Target, an RNA binding protein from Liebevirus (possibly a single domain of it): MTPAEALADAATTGSTATVIWSPDAPFPVAPRTGTIESLPGVPGGYLVRDLTRGTTFAFDAYDIADVIFE

Starting binder, a nanobody numbered sequentially along its chain: QVQLVESGGGLVQPGGSLRLSCAASGFTSKQLLKGWFRQDPGKEREFVAALLEWLPDPAYADSVKGRFTISRDNAKNTLYLQMNNPKPEDTAVYYCARAKFVDLGDPVKYVDYWGQGTQVTVSS

The predicted pose of the binder on its target:
Amino acid sequence: MTPAEALADAATTGSTATVIWSPDAPFPVAPRTGTIESLPGVPGGYLVRDLTRGTTFAFDAYDIADVIFE
Amino acid sequence: QVQLVESGGGLVQPGGSLRLSCAASGFTSKQLLKGWFRQDPGKEREFVAALLEWLPDPAYADSVKGRFTISRDNAKNTLYLQMNNPKPEDTAVYYCARAKFVDLGDPVKYVDYWGQGTQVTVSS
């Protein structure tokens, strides 16, 4: 399963996942863990949401290296 | 190489208006945030307004709501900030910005691209 396919699967199932960012990211970006949602009207765009902490991080599937299911 | 070029800054009287423009070129990847930030000397850049690509309504800092309006012209790849009823505290260097990653709790943190800035001075 590619990272993009894993994101789409997590968004469909509502599974909690950890997103690992591409090494090409321009900043040190910490992995984010939470529920995954697709961005309406933005193909390939996603959010990762930790509802416990209230943090939300928007990104494009092109910019990830891995998705780890917990 | 990507470029963001601001224009339209200058001196404005309180109660007047000013429109800033930001022409973008060379972008080949998706940008989820397109926005305006501002900075006083010796302070950190602060959020002013943004278009978030997945949301229909723009986001505004509380200090500018009802006075400033962000908009865009996709054909010209240009972002605008209409500044109505400016106040002396709006005096700053205004930067346009784009980001591939957006932390909704801290939008400035992951801005990838900045313009060189345009000075706005609101006379007292």

The site on the target is built mostly of strands and loops. It offers nonpolar surface at Pro26, Phe27, Val29, Phe57 and Phe59, and again around Leu39, Pro40 and Val42. It also presents backbone at Thr56 and Ala58, and charges at Arg32, Asp60 and Asp63. Every structure and outcome here is computed rather than measured, so even the plausible effects are only predictions. Each variant is built on the best design so far, the incumbent, and compared with it.

The binder's Phe101, in CDR3, lies against the target's Trp21, Ala25, Pro26, Phe57, Phe59 and Asp63. What does Phe101Leu do to the interaction?

Prediction: It tightens the interaction, and this variant becomes the incumbent. Leu101 keeps only Phe57 and Phe59. The binder's Lys30 and Lys100 lose their salt bridges, and Lys30 its hydrogen bond too. The contacts do not explain the gain, though an aliphatic side chain may fit more easily than a rigid ring.

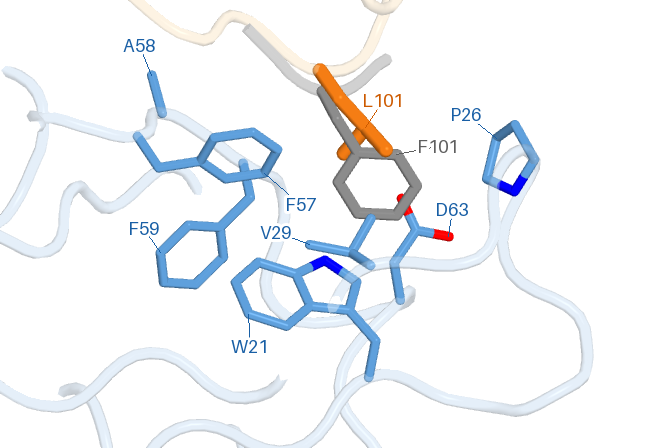
Phe101Leu near the target's Trp21, Phe57 and Phe59, with the old side chain gray, the new one orange and target residues blue. Here and below, any dashes link polar atoms that lie close in one sampled model; the description keeps to bonds found in a majority of the models.

The binder's Trp54, in CDR2, covers the target's Leu39, Pro40 and Ala58. Its Leu101 meets Phe57 and Phe59, and its Tyr110, in CDR3, meets Phe27, Val29 and Phe57. Would you expect Trp54His + Leu101Phe + Tyr110Gln to improve or spoil binding?

Prediction: It spoils binding badly, and no reliable pose emerges. Two large aromatics give way to smaller, more polar residues while the preceding gain is undone, so no single substitution can be blamed.

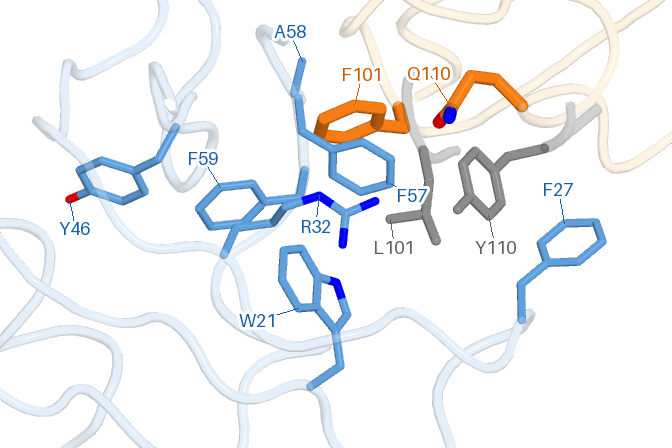
Leu101Phe and Tyr110Gln laid onto the earlier design's pose, near the target's Phe27, Phe57 and Phe59.

Leu104, in the binder's CDR3, rests on the target's Thr56 and shares a backbone hydrogen bond with it. Does the Leu104Lys variant outperform the incumbent?

Prediction: No, it falls far short, with no dependable placement on the target. Lysine could make the same backbone bond, so the likely trouble is exchanging a compact nonpolar side chain for a long, charged one.

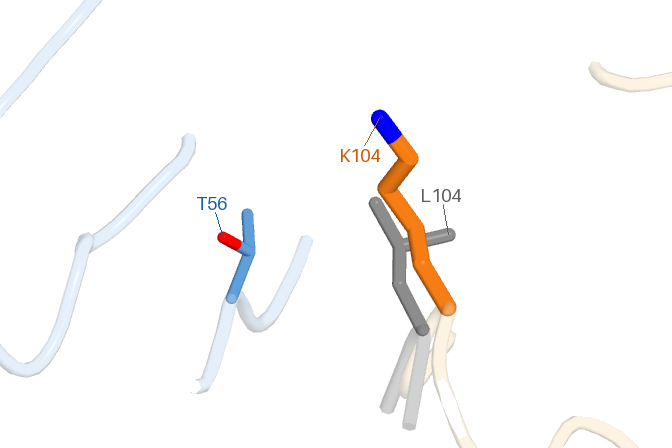
Leu104Lys beside the target's Thr56.

Take the same leucine, lying against the target's Thr56. After Leu104Tyr, does the binder hold on more or less avidly?

Prediction: Less avidly, it seems. Tyr104 retains both the packing and the backbone bond with Thr56, so the contacts leave the loss unexplained. Leucine's size and shape may suit this spot better than either replacement.

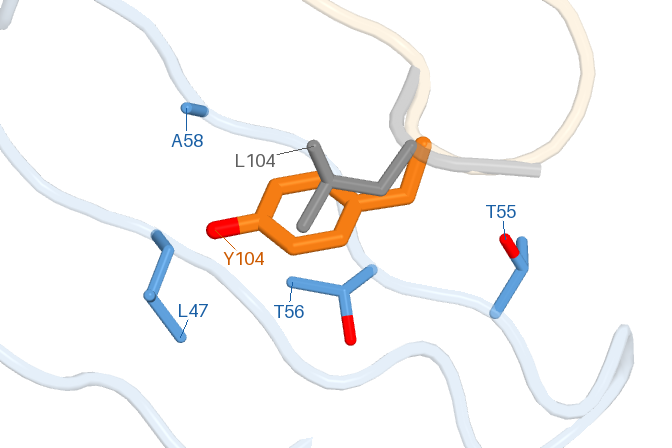
Leu104Tyr with the target's Leu47, Thr55, Thr56 and Ala58.

The binder's Asp112, late in CDR3, leans on the target's Phe27. How does Asp112Ser compare with the incumbent?

Prediction: It probably matches the incumbent, which stays. Ser112 only grazes Pro26 and Phe27, while the binder's Lys100 regains its salt bridge to Asp63. A negative charge at 112 appears dispensable.

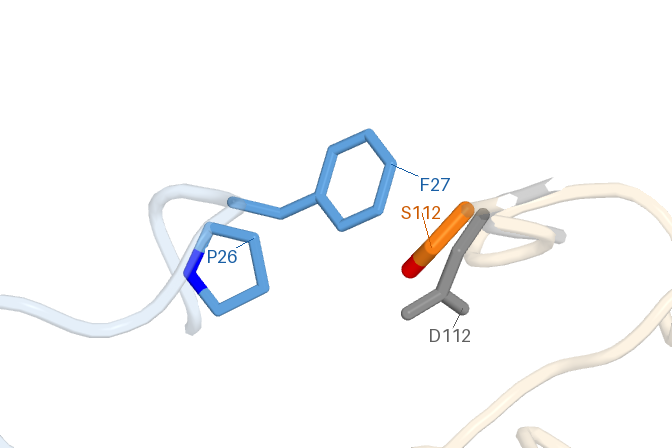
Asp112Ser beside the target's Pro26 and Phe27.

Return to the binder's Trp54, spread over the target's Leu39, Pro40 and Ala58. Does Trp54Leu leave binding intact?

Prediction: No, it impairs binding severely, and the complex has no convincing pose. Leucine is hydrophobic too, so that property alone seems insufficient. The broad indole ring probably covers surface that a smaller side chain cannot.

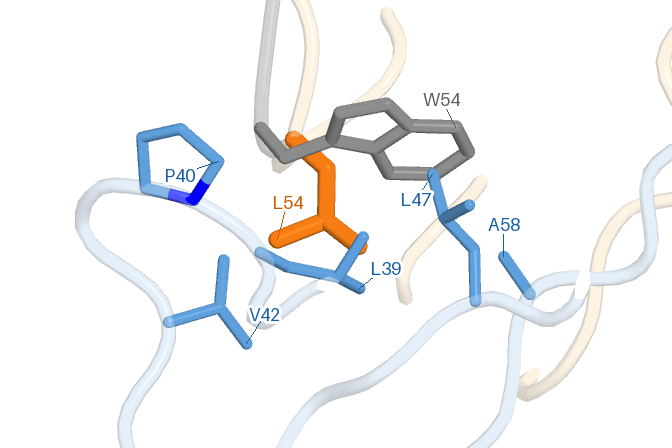
Trp54Leu laid onto the earlier design's pose, near the target's Leu39, Pro40 and Ala58.

The incumbent still has Asp112 against the target's Phe27. What does Asp112Phe do to the interaction?

Prediction: It loosens the interaction greatly, leaving no trustworthy pose. Pairing one aromatic ring with another sounds attractive, but a position that accepts aspartate and serine may lack room for a bulky ring, or the ring may disturb the loop.

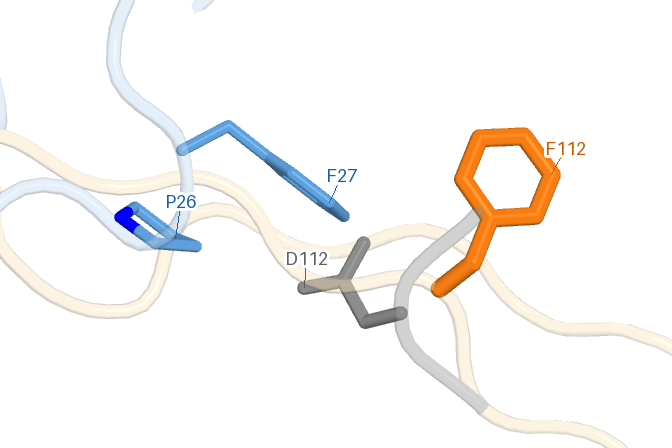
Asp112Phe laid onto the earlier design's pose, beside the target's Pro26 and Phe27.

The binder's Leu101 sits on the target's Phe57 and Phe59. Can you tell whether Leu101Met tends to improve or spoil binding?

Prediction: It tends to improve it, and this variant is the new incumbent. Met101 keeps both phenylalanines and reaches Pro26 as well. A flexible, unbranched chain plausibly follows this surface better than either leucine or the original ring.

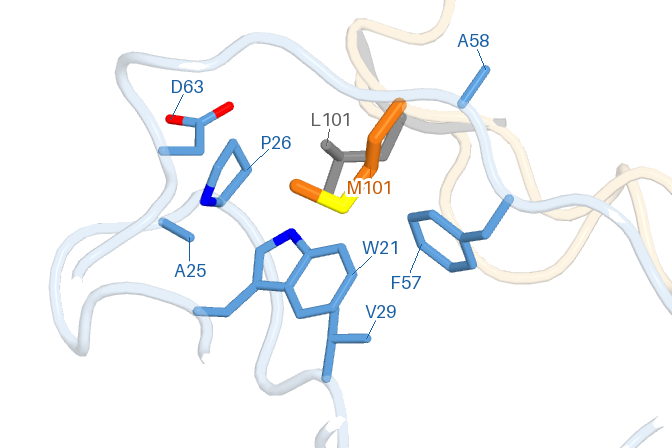
Leu101Met among the target's Trp21, Pro26, Phe57 and Asp63.

The binder's Leu32, in CDR1, contacts the target's Leu39, Ala58 and Phe59. Its Val102 pairs backbones with Ala58, and its Asp112 now just brushes Pro26 and Phe27. Does Leu32Tyr + Val102Ile + Asp112Gly outperform the incumbent?

Prediction: No, it underperforms by a wide margin and finds no settled pose. Added bulk near Ala58 could crowd the backbone pairing, and glycine could slacken CDR3, but these effects cannot be separated.

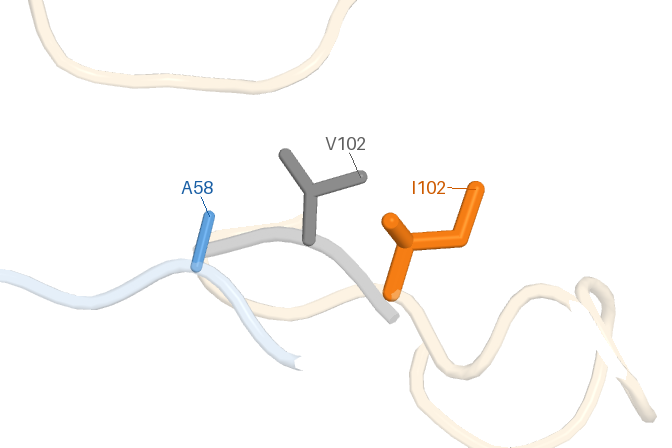
Val102Ile beside the target's Ala58.

The ring of the binder's Tyr110 lies across the target's Phe27, Val29 and Phe57. After Tyr110Arg, is binding more or less avid?

Prediction: Much less avid, it seems. Arg110 keeps only Phe57 and brings a positive charge close to the target's Arg32. The binder's Met101 also shifts off Pro26 and Phe59 onto Trp21. Lost ring packing and charge repulsion probably outweigh a restored bridge from the binder's Lys100 to Asp63.

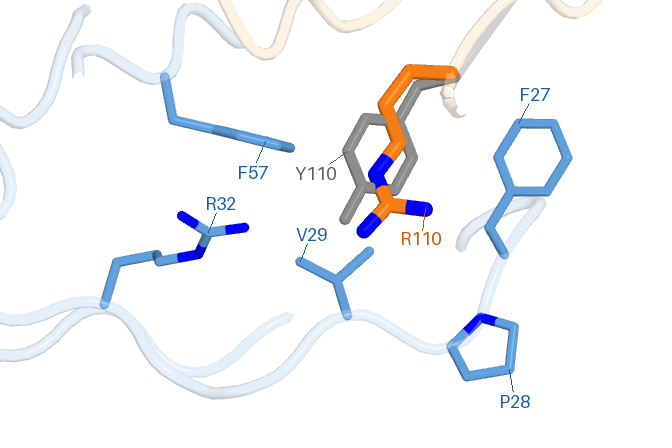
Tyr110Arg with the target's Phe27, Val29, Arg32 and Phe57.

In the binder's CDR3, Lys100 touches the target's Pro26, Tyr110 covers Phe27, Val29 and Phe57, and Val111 skims Phe27. How would you rate Lys100Val + Tyr110Phe + Val111Gly against the incumbent?

Prediction: It probably does far worse, and its placement is uncertain. Phenylalanine preserves the ring but drops the hydroxyl, valine removes a charge, and glycine frees the backbone. Any of these could contribute.

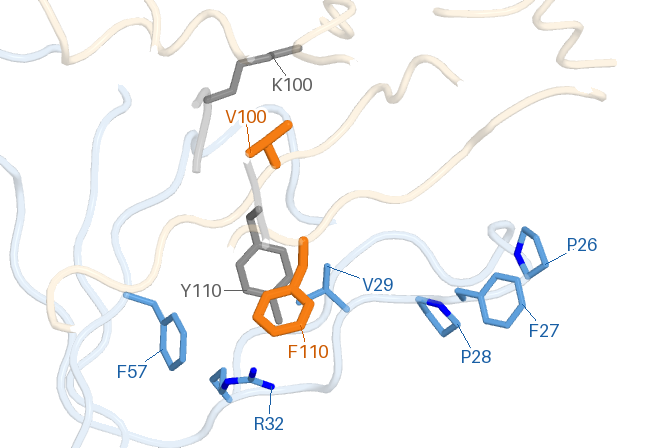
Tyr110Phe and Lys100Val near the target's Pro26, Phe27, Arg32 and Phe57.

Now take the binder's Lys100 alone, resting on the target's Pro26. Does Lys100Thr leave binding intact?

Prediction: Yes, essentially untouched, and the incumbent stays. Thr100 makes only glancing contact with Pro26. The lysine forms no salt bridge in this incumbent, which may be why losing it costs so little.

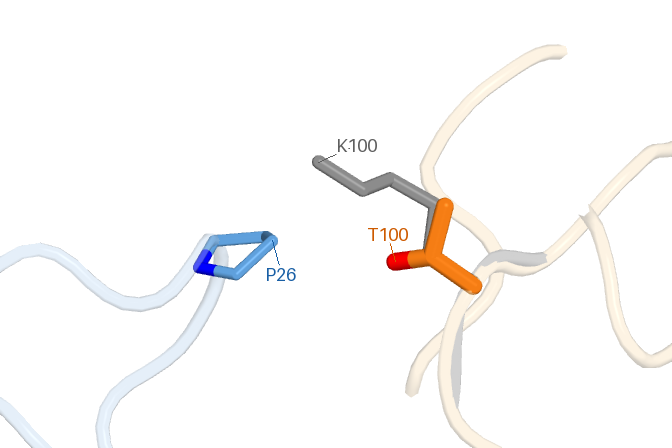
Lys100Thr beside the target's Pro26.

The binder's Lys30, in CDR1, touches the target's Val42 and, in this incumbent, again hydrogen bonds to the Pro43 backbone and forms a salt bridge with Asp60. Its Lys100 rests on Pro26, and its Asp112 brushes Pro26 and Phe27. What does Lys30Arg + Lys100Arg + Asp112Glu do to the interaction?

Prediction: It tightens the interaction, and all three substitutions pass into the new incumbent. Arg30 keeps the lysine's contacts, Arg100 adds a salt bridge to Asp63, and Glu112 packs more fully against Pro26 and Phe27. The binder's Met101 trades Phe59 for Asp63. Each substitution preserves charge while extending reach, which may help, though the credit belongs to the set.

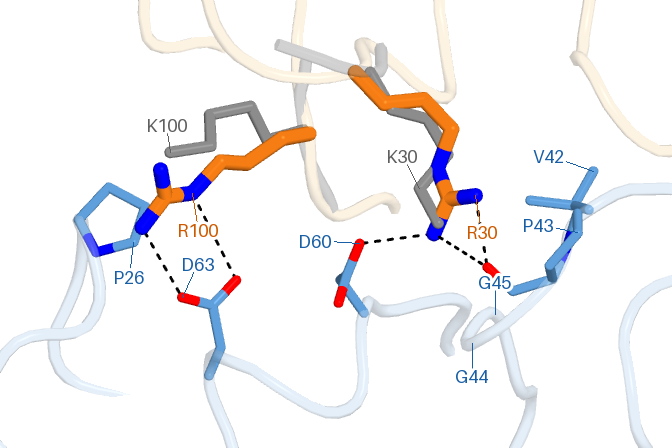
Lys30Arg and Lys100Arg with the target's Pro26, Val42, Pro43, Asp60 and Asp63.

Gly105, in the binder's CDR3, scarcely meets the target's Thr55 and Thr56. Would you expect Gly105Thr to improve or spoil binding?

Prediction: It seems to do neither, so glycine stays. Thr105 only skirts the target's Gly54 and Thr55, suggesting a position at the rim. The target's Arg32 loses a salt bridge from the binder's Asp103 and a hydrogen bond from its Tyr110, at no evident net cost.

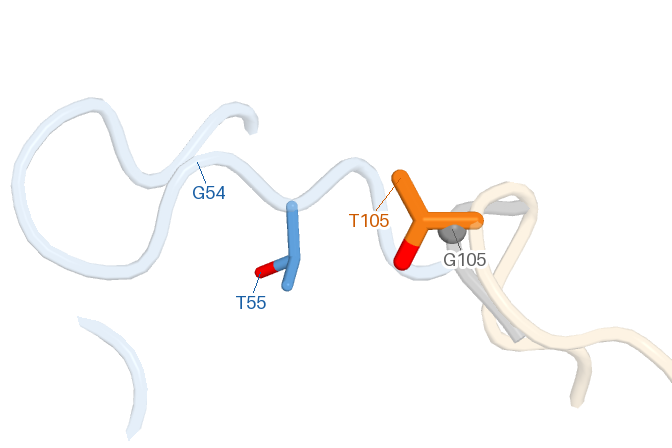
Gly105Thr beside the target's Gly54 and Thr55.

The binder's Trp54 covers the target's Leu39, Pro40 and Ala58, and its Gly105 lies lightly by Thr55 and Thr56. Its Tyr110 meets Phe27, Val29 and Phe57 and hydrogen bonds to Arg32. Does Trp54Gln + Gly105Ile + Tyr110Gln outperform the incumbent?

Prediction: No, it does far worse, with no credible pose. The substitutions are not separated here, but the single replacements at 54 and 110 make the loss of both rings a likely cause.

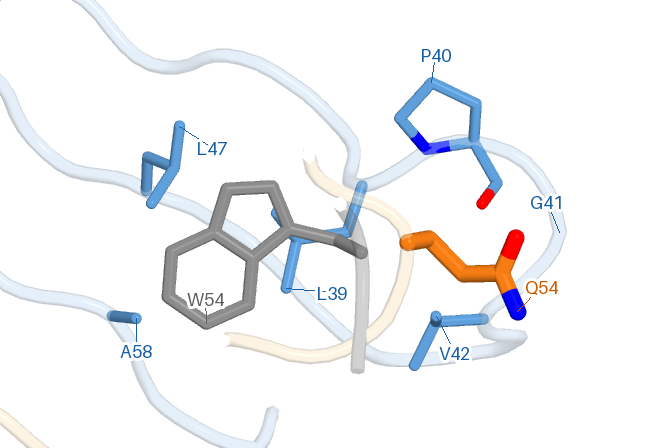
Trp54Gln near the target's Leu39, Pro40, Val42 and Ala58.

Consider the binder's Tyr110 by itself, its ring on the target's Phe27, Val29 and Phe57 and its hydroxyl at Arg32. After Tyr110Asp, is binding more or less avid?

Prediction: Far less avid, it seems. Asp110 hardly reaches Phe27 and makes no bridge to Arg32. The binder's Glu112 loses Phe27, while its Met101 picks up that residue and Trp21. With either charge faring poorly at 110, the missing ring is the likeliest common cause.

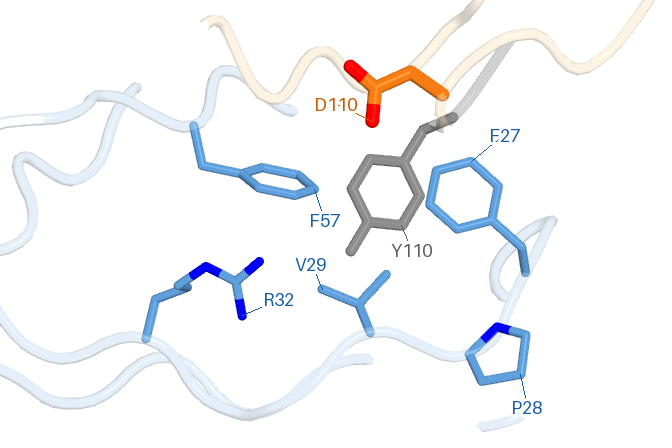
Tyr110Asp with the target's Phe27, Val29, Arg32 and Phe57.

Lys109, in the binder's CDR3, has only a faint contact with the target's Phe27. How does Lys109Phe compare with the incumbent?

Prediction: It probably underperforms, and by a lot. Phe109 makes no consistent contact with the target. So small a contact change does not account for the loss, and an effect on the loop's shape is only a guess.

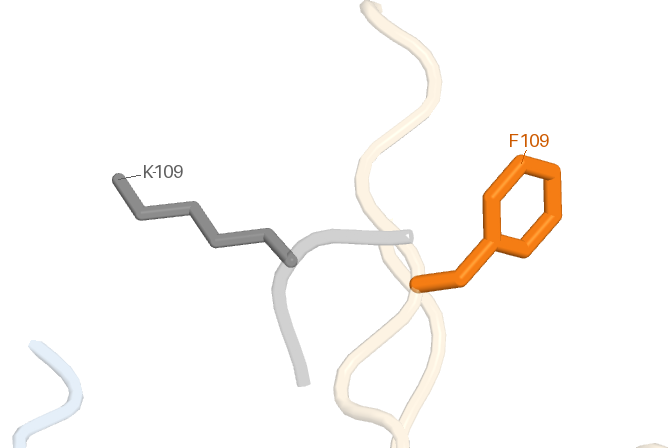
Lys109Phe, with the old binder laid onto the new pose and no target residue near enough to draw.

The best design overall carries Lys30Arg + Lys100Arg + Phe101Met + Asp112Glu. It is predicted to bind far better than the starting nanobody, through a confidently modelled interface.

Its sequence: QVQLVESGGGLVQPGGSLRLSCAASGFTSRQLLKGWFRQDPGKEREFVAALLEWLPDPAYADSVKGRFTISRDNAKNTLYLQMNNPKPEDTAVYYCARARMVDLGDPVKYVEYWGQGTQVTVSS

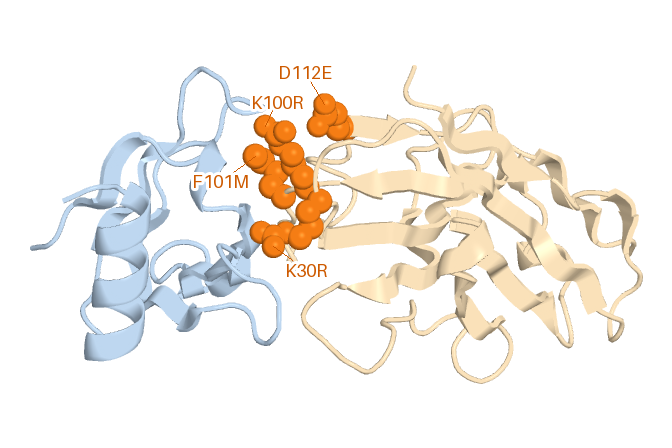
The whole final complex, with the target pale blue, the binder pale orange and the side chains that differ from the start as orange spheres.

What, then, does this target want? The predictions favor large aromatics at two binder positions: Trp54 over the target's Leu39, Pro40 and Ala58, and Tyr110 over Phe27, Val29 and Phe57. They favor flexible methionine at 101 and compact leucine at 104. The binder's Val102 and Leu104 pair backbones with the target's Ala58 and Thr56, and its Leu32 adds nonpolar packing, though Leu32 and Val102 are never varied alone.

Around this core, the predictions favor a set of long charged side chains: the binder's Arg30 facing the target's Asp60, Arg100 facing Asp63, and Glu112 lying along Pro26 and Phe27. Threonine at 100 or 105 and serine at 112 appear tolerated but bring no gain. The changes to avoid are a smaller side chain at 54, either charge at 110, lysine or tyrosine at 104, and phenylalanine at 109 or 112, however inviting the target's nearby Phe27 looks.